# Shaping a minibinder for an F420-dependent enzyme

The target is a probable F420-dependent enzyme of the PPOX class, from Actinomycetes. Its binding site spans several strands, neighbouring loops and a helical stretch.

Target sequence: MTEYGPGQGPGPKPIGEDDLSRLLGEQQFGVLATTRKSGHPHVSTVIYTWDPDERVVRISTTADRAKVKQLRRDPRAALHASGAGHLSFAVAEGAAELSGVSEEPGDATGRELLAMTPGFDDPADERAFLEQMVKDRRLVIRLRVARLYGTVLAD

The starting minibinder has 67 residues: MTIREKVLKVVRKLLKRKGPDSNISYEERAEEFKKFHEENPDLDEDIVYGFFLFYFPDYLKEERKKQ

Modelled complex:
């Protein structure tokens, strides 16, 4: 007989949104799920930031990418991020918005992209970053999270 | 080589060329990103961008500590 109750042993348990939000904030990349024109699921690895107060996943990308075209057609998306060791995970499920492409250095899109970074001490570096966002035709995918779900294993 | 190991190699070459305490401007980092992606065309551009934007400063700090 074990120390555990009948039919139970150590294993994954769903816990509250605070632990899932913490897990998202600790990771740097995840898998973004989007929908192809056919309706078939599409997945891609992305690097993201997580804003727990606004409940938004932000992803920097360029306007010509498949994920952007897919989300313009069907904004439903989910981000899956694994914890260390791959036994814990969080899924951020919701609807994506797309910013405009950065068209002028320091525009709203450029400032949003800058806010996803640690920032730059030298104003010249900040200016060069903002100029590059325009040259790259960069934009932000904002995944507005309606549901957080997953499993975080207690140690 | 992993992406991490390749990016660390870039950091080491920069520090050897410029000296261990030199500042690396964003323009220099962006040029290295462009060159890195051109040399590794199979890698996803947004992932490479992420390494050069988010991880490069940490790698630079790590390599300087080995001085």
């Amino acid at each position: 007989m074990t120390e555990y109750g009948p039919g139970q042993g150590p294993g994954p348990k769903p816990i509250g949104e605070d632990d899932l939000s913490r897990l998202l904030g600790e990771q740097q990349f995840g898998v973004l799920a989007t929908t192809r024109k056919s309706g078939h699921p599409h997945v891609s690895t992305v690097i993201y930031t997580w804003d727990p107060d606004e409940r938004v996943v932000r992803i920097s990308t360029t306007a010509d990418r498949a994920k952007v075209k897919q989300l313009r057609r069907d904004p439903r998306a989910a981000l899956h991020a694994s914890g260390a060791g791959h036994l814990s995970f969080a899924v951020a499920e919701g609807a994506a918005e797309l910013s405009g492409v950065s068209e002028e250095p320091g525009d709203a899109t450029g400032r949003e992209l800058l806010a996803m970074t640690p920032g730059f001490d030298d104003p010249a570096d900040e200016r060069a970053f903002l100029e590059q966002m325009v040259k790259d035709r960069r934009l932000v995918i904002r995944l507005r999270v309606a549901r957080l779900y997953g499993t975080v294993l207690a140690d | 080589m992993t992406i991490r190991e390749k990016v660390l190699k870039v950091v080491r070459k920069l520090l050897k060329r410029k000296g261990p305490d030199s500042n690396i401007s964003y323009e220099e980092r962006a040029e290295e990103f462009k060159k890195f992606h051109e040399e590794n065309p199979d890698l996803d551009e947004d992932i490479v961008y992420g390494f050069f934007l988010f991880y490069f400063p940490d790698y630079l700090k790590e390599e300087r500590k080995k001085q």

All structures and binding changes here come from a model that predicts each variant's complex and scores its interface, so nothing is measured. Each candidate is built on the current lead, initially the starting design, and compared with it.

## Helices 2 and 3 against the target

What does D46E + I47M + F51Y do in the binder's third helix? Predicted binding is weaker. Binder Asp46 hydrogen-bonds to target Thr61 and forms salt bridges with target Arg65, Lys67 and Arg138. The longer glutamate keeps the arginines but loses the hydrogen bond and Lys67, suggesting that reach matters as well as charge. Binder Met47 trades target Val46 and Ile47 for Phe29, which the new tyrosine also meets.

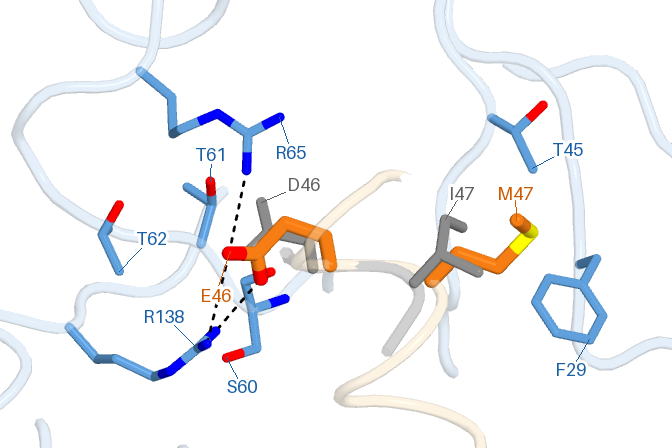
D46E + I47M near target Phe29, Thr61, Arg65 and Arg138, with old side chains gray, new ones orange and target residues blue. Throughout, dashed lines are the polar contacts of just the one model drawn; some don't hold up in repeat predictions, and the text doesn't count them.

How does Y26R + E27Y fare in helix 2? Predicted affinity is far lower, and the model cannot place the binder reliably. In the current lead, Tyr26 lies against target Phe120, Asp125, Ala128 and Phe129, with a backbone hydrogen bond to Asp125. A flexible, charged arginine probably suits this largely nonpolar patch less than a ring does.

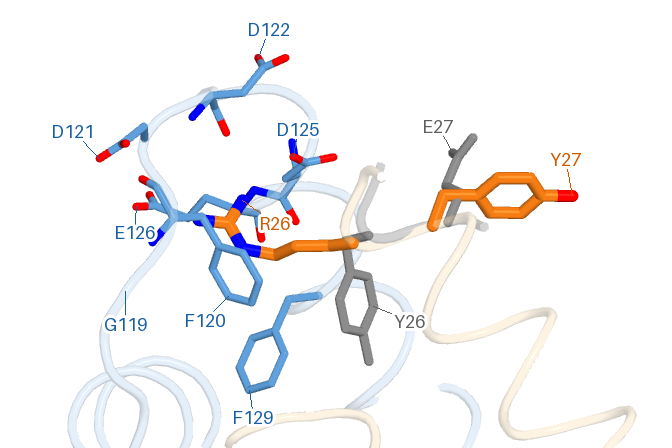
Y26R + E27Y laid onto the earlier design's pose, near target Phe120, Asp125 and Phe129.

What about E27L + L53M, one substitution in each helix? The pair is predicted to impair binding. Binder Leu27 settles against target Ala128, but where binder Leu53 rested on target Thr117 and Phe129, methionine only grazes Thr117 and Pro118. Leucine's branched shape may fill that space better.

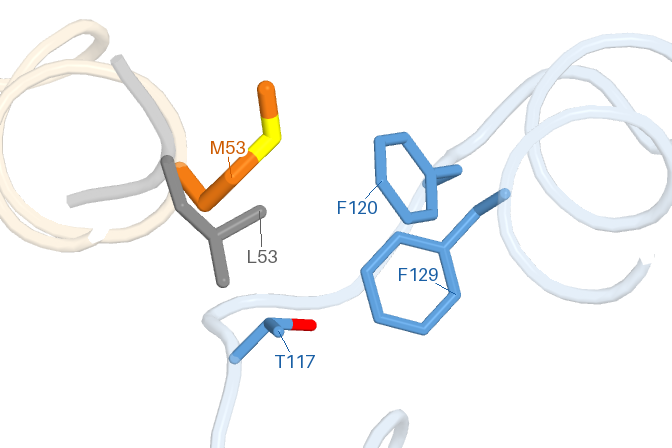
L53M beside target Thr117, Phe120 and Phe129.

Suppose the candidate is Y26L + D44W + D46W? It is a much poorer predicted binder, with no dependable placement. Binder Asp44, in the loop before helix 3, normally pairs with target Arg65. The tryptophans replace both acids facing this basic patch with bulky neutral rings, while binder position 26 loses its ring, and any of these changes could contribute.

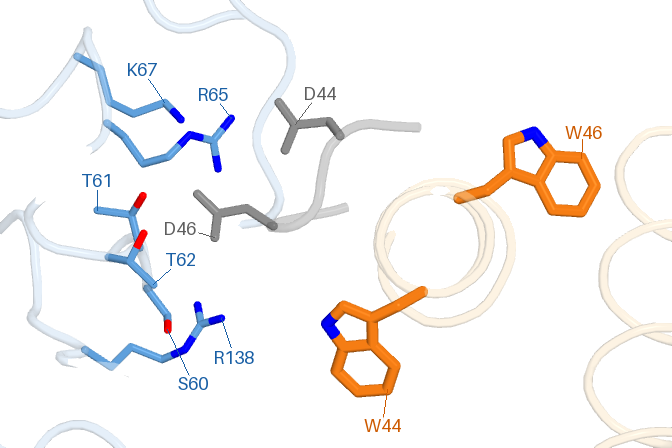
D44W + D46W laid onto the earlier design's pose, near target Arg65, Lys67 and Arg138.

Where does E27K + F54M leave us? Predicted binding is about the same, so the current lead stays. Binder Lys27 gains contact with target Ala128. Binder Phe54 sat against target Ile47, Met116 and Pro118, whereas methionine only brushes that area, hinting that the ring is dispensable.

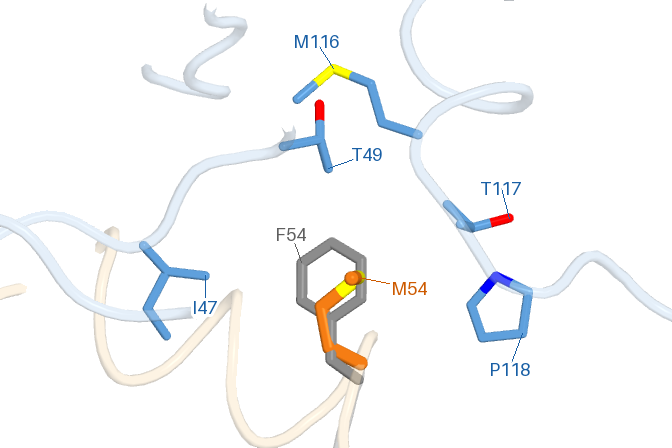
F54M among target Ile47, Thr49, Met116, Thr117 and Pro118.

## Along the face of helix 3

What follows from Y49M + F54L + Y55H? Predicted binding is much weaker, and the complex is too uncertain to read. In the current lead, Tyr49 lies against target Ser60, Met133 and Arg138, and Tyr55 against target Gln28. Replacing three large rings together may remove too much packing surface, but no single substitution can be blamed.

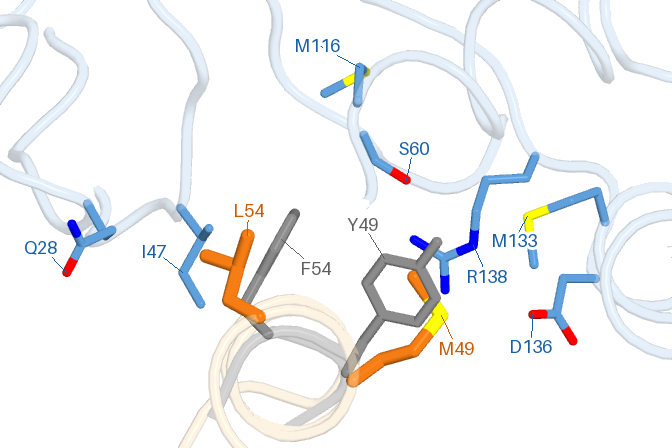
Y49M + F54L near target Ile47, Met116, Met133 and Arg138.

And R29V + D46S + L53R? This candidate is far inferior by the score and has no trustworthy pose. Binder Arg29 only skimmed target Phe120, so the likelier causes are serine removing the charge at binder position 46 and arginine bringing one next to target Phe129.

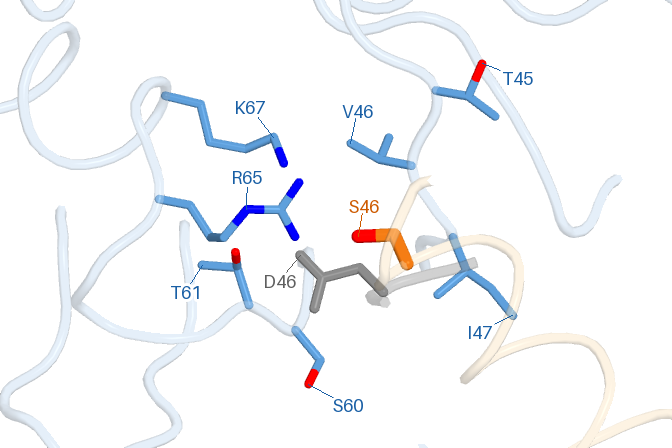
D46S near target Thr61, Arg65 and Lys67.

How does the binder respond to D46Q + L53Y? Predicted affinity is much lower, and its position becomes uncertain. Glutamine can hydrogen-bond but cannot form the salt bridges of binder Asp46, and tyrosine may be too large for the space binder Leu53 occupies.

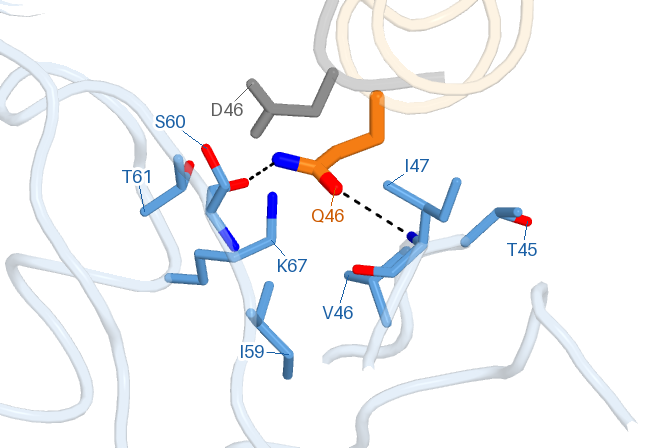
D46Q near target Ser60, Thr61 and Lys67.

What happens with E27D + F54Y? Predicted binding is weaker. Binder Asp27, like the glutamate, hardly reaches target Ala128. Binder Tyr54 keeps target Ile47 but exchanges Met116 and Pro118 for Thr117, perhaps because its hydroxyl sits poorly among nonpolar neighbours.

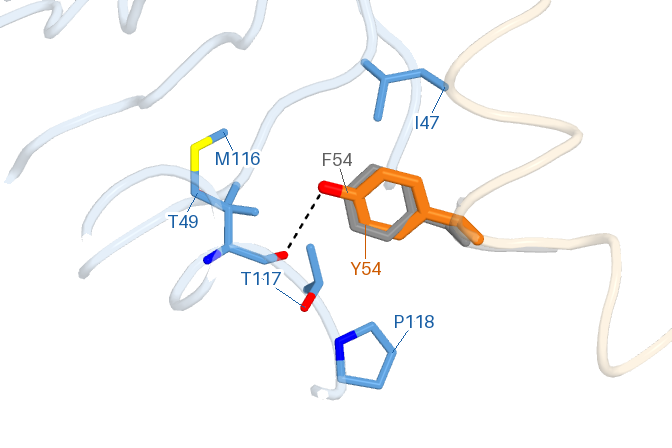
F54Y beside target Ile47, Met116, Thr117 and Pro118.

What should we expect of D46H + Y55E? It is predicted to impair binding severely, leaving no reliable arrangement. A mostly neutral histidine probably cannot replace binder Asp46 among the target's basic residues, and glutamate removes the ring that met target Gln28.

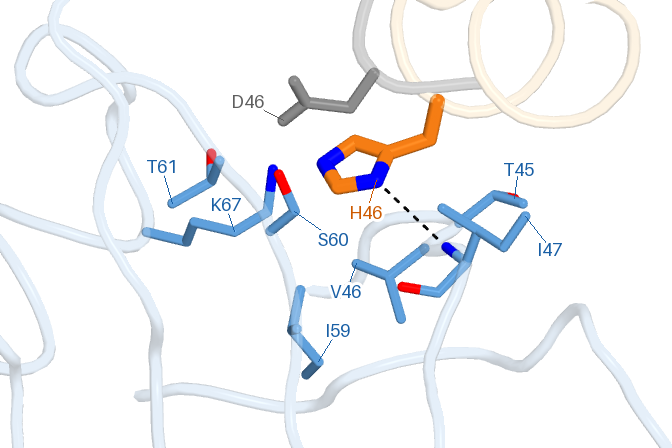
D46H near target Ser60, Thr61 and Lys67.

And with D46E + Y55Q at those same positions? Predicted affinity is lower. Binder Glu46 again holds target Arg65 and Arg138 but loses Lys67 and the Thr61 hydrogen bond, while binder Gln55 makes only glancing contact with target Gln28 and Ile47. Both glutamate candidates fall less than those lacking an acid here, consistent with charge mattering and aspartate fitting best.

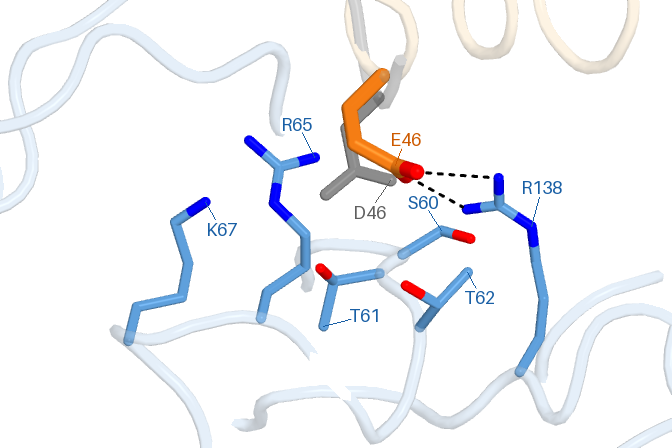
D46E among target Thr61, Arg65, Lys67 and Arg138.

## Facing the target's helices

What comes of Y26F + A30Y + Y49F? Predicted binding is stronger, and this candidate becomes the current lead. Binder Ala30 had no lasting contact, but Tyr30 lies against target Gln132 and hydrogen-bonds to it and Asp136. Binder Phe26 keeps the tyrosine's partners and adds target Gln132, while binder Phe49 retains target Met133 and Arg138 but loses Ser60. The new hydrogen bonds are a plausible source of the gain, though no candidate isolates them.

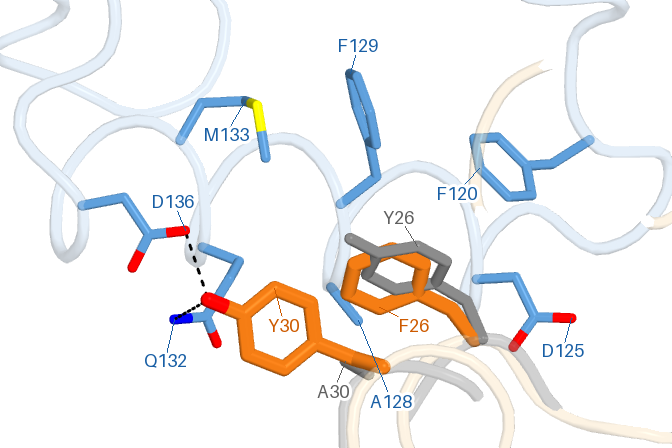
Y26F + A30Y near target Phe120, Phe129, Gln132 and Asp136.

On that background, what does E27N + F54L do? Predicted affinity is far higher, and both substitutions join the current lead. Binder Glu27 sat close to target Asp125, so neutral asparagine, which just brushes target Ala128, may relieve repulsion. Binder Leu54 keeps only target Thr117, where the ring had also met Ser60 and Met116, and binder Asp46 loses target Lys67. Added contact therefore does not explain the gain. Since E27K + F54M also removed the acid without benefit, the effect may depend on the particular residues or their background.

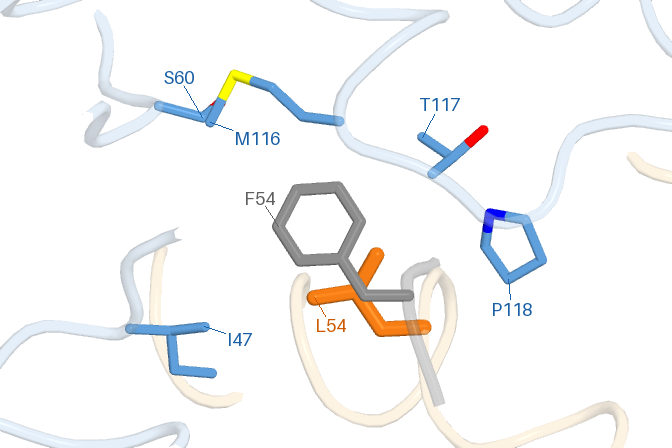
F54L beside target Ser60, Met116 and Thr117.

## Helix 3 and its surroundings

Does R4E + K9D + R29M make a difference? Predicted binding is essentially unchanged, and the substitutions are not kept. Binder positions 4 and 9, in helix 1, make no lasting target contact with either charge. Binder position 29 loses only a faint touch on target Phe120.

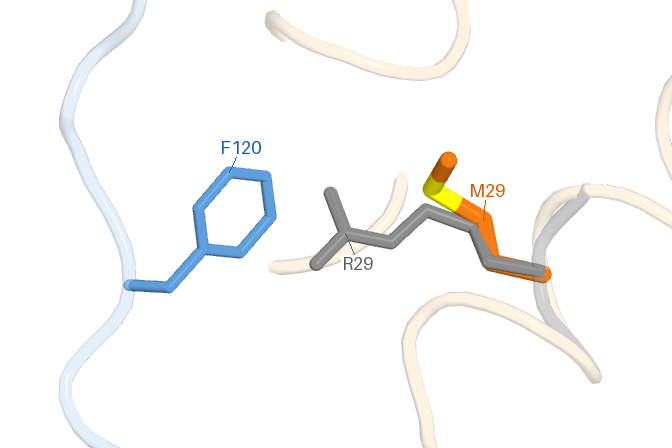
R29M near target Phe120.

How about I47V + P57L, both in helix 3? This is a much poorer predicted binder. The binder's Ile47 spans target Phe29, Thr45, Val46 and Ile47, but the shorter valine reaches only Val46. That lost packing may matter, although so may the proline's removal, even with no lasting target contact at binder position 57.

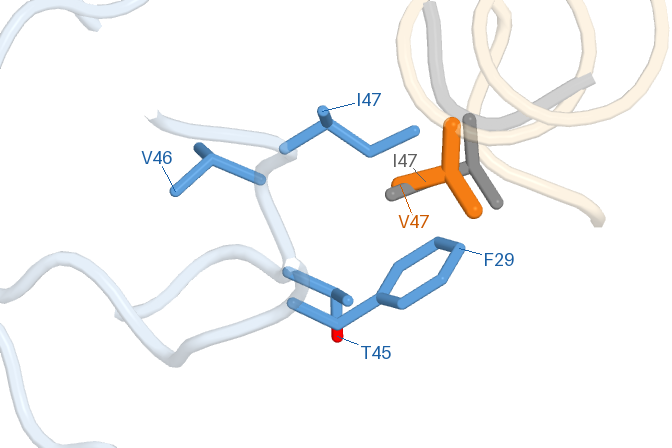
Binder I47V against target Phe29, Thr45, Val46 and Ile47.

What is the effect of R4E + L43Y, in helix 1 and the loop before helix 3? The candidate is inferior by the score. Neither position engages the target before or after, and binder Asp46 even regains target Lys67, so the contacts do not explain the result.

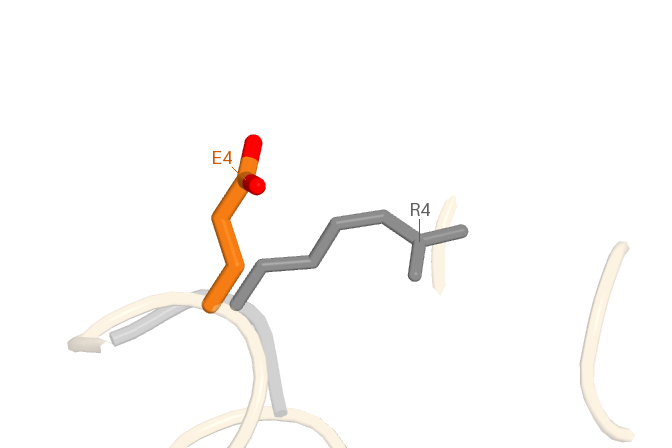
R4E, with no target residue near enough to draw.

Where does F51L + L53V + P57L land? Predicted binding is far weaker. Binder Leu51 keeps target Phe29 and adds Ile47, and binder Leu57 reaches target Pro118. However, binder Val53 loses target Phe129, and binder Tyr55 loses target Gln28. New contacts need not make up for those displaced.

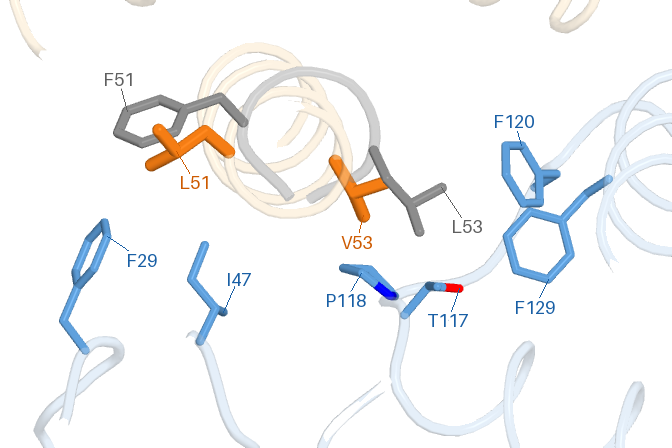
F51L + L53V near target Phe29, Ile47, Thr117 and Phe129.

What if F51L + P57L is made alone? Predicted affinity is again far lower, now without a credible placement. The valine at binder position 53 is thus not needed for a large drop. Losing binder Phe51's ring against target Phe29, losing the proline, or both may be responsible.

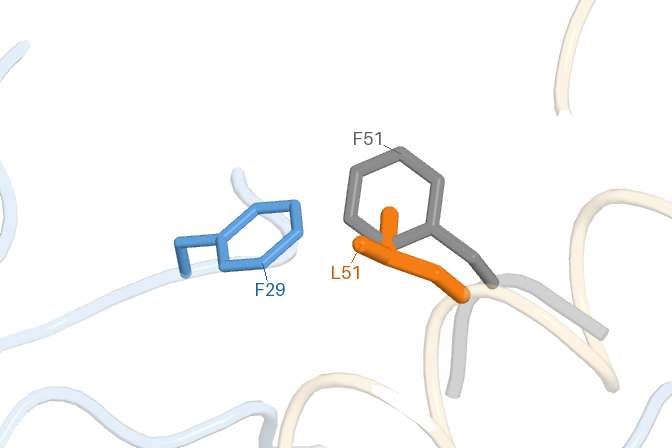
F51L beside target Phe29.

How does D42Q + P57L + R64K compare? It is predicted to impair binding greatly. None of these binder positions holds a target contact, yet binder Leu54 loses target Thr117 and binder Tyr55 loses target Gln28. Every candidate carrying P57L falls sharply, suggesting that proline's constrained backbone shapes helix 3 for the interface, though P57L is never tested alone.

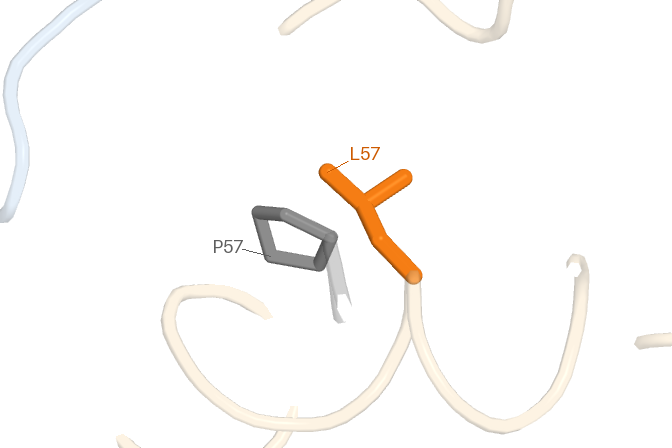
P57L, with no target residue near enough to draw.

## The interface as a whole

The best design carries Y26F + E27N + A30Y + Y49F + F54L. Its predicted binding is far stronger than the starting design's, and its interface is modelled with confidence.

Its sequence is: MTIREKVLKVVRKLLKRKGPDSNISFNERYEEFKKFHEENPDLDEDIVFGFFLLYFPDYLKEERKKQ

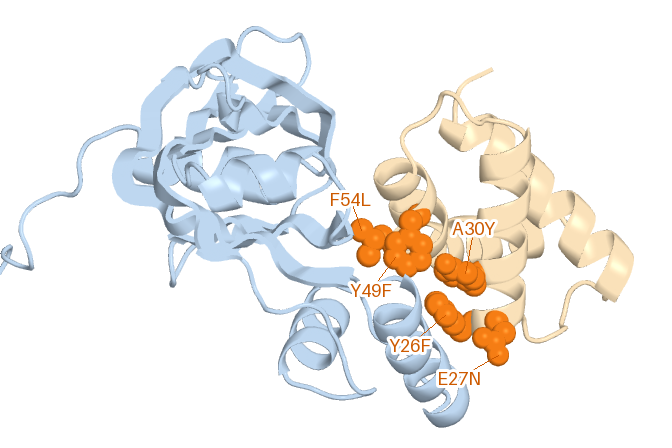
The whole final complex, with the target pale blue, the binder pale orange and side chains that differ from the start as orange spheres.

So what does this target want? Substitutions always came in groups, so single-position preferences are inferences. Against the target's helical stretch, the predictions favor rings at binder positions 26 and 49, a tyrosine at 30 that reaches target Gln132 and Asp136, and a neutral asparagine at binder position 27. At the basic patch they favor binder Asp44 and Asp46, the latter joining target Thr61, Arg65 and Arg138.

Along helix 3 they favor binder Ile47 across the target's strands, binder Phe51 and Tyr55 beside target Phe29, and binder Leu53 and Leu54 beside target Thr117, with binder Pro57 retained. On the binder, they argue against neutralizing or lengthening Asp46, removing the ring at 26, reshaping Ile47 or Leu53, and assuming that a residue is free to change because it does not touch the target.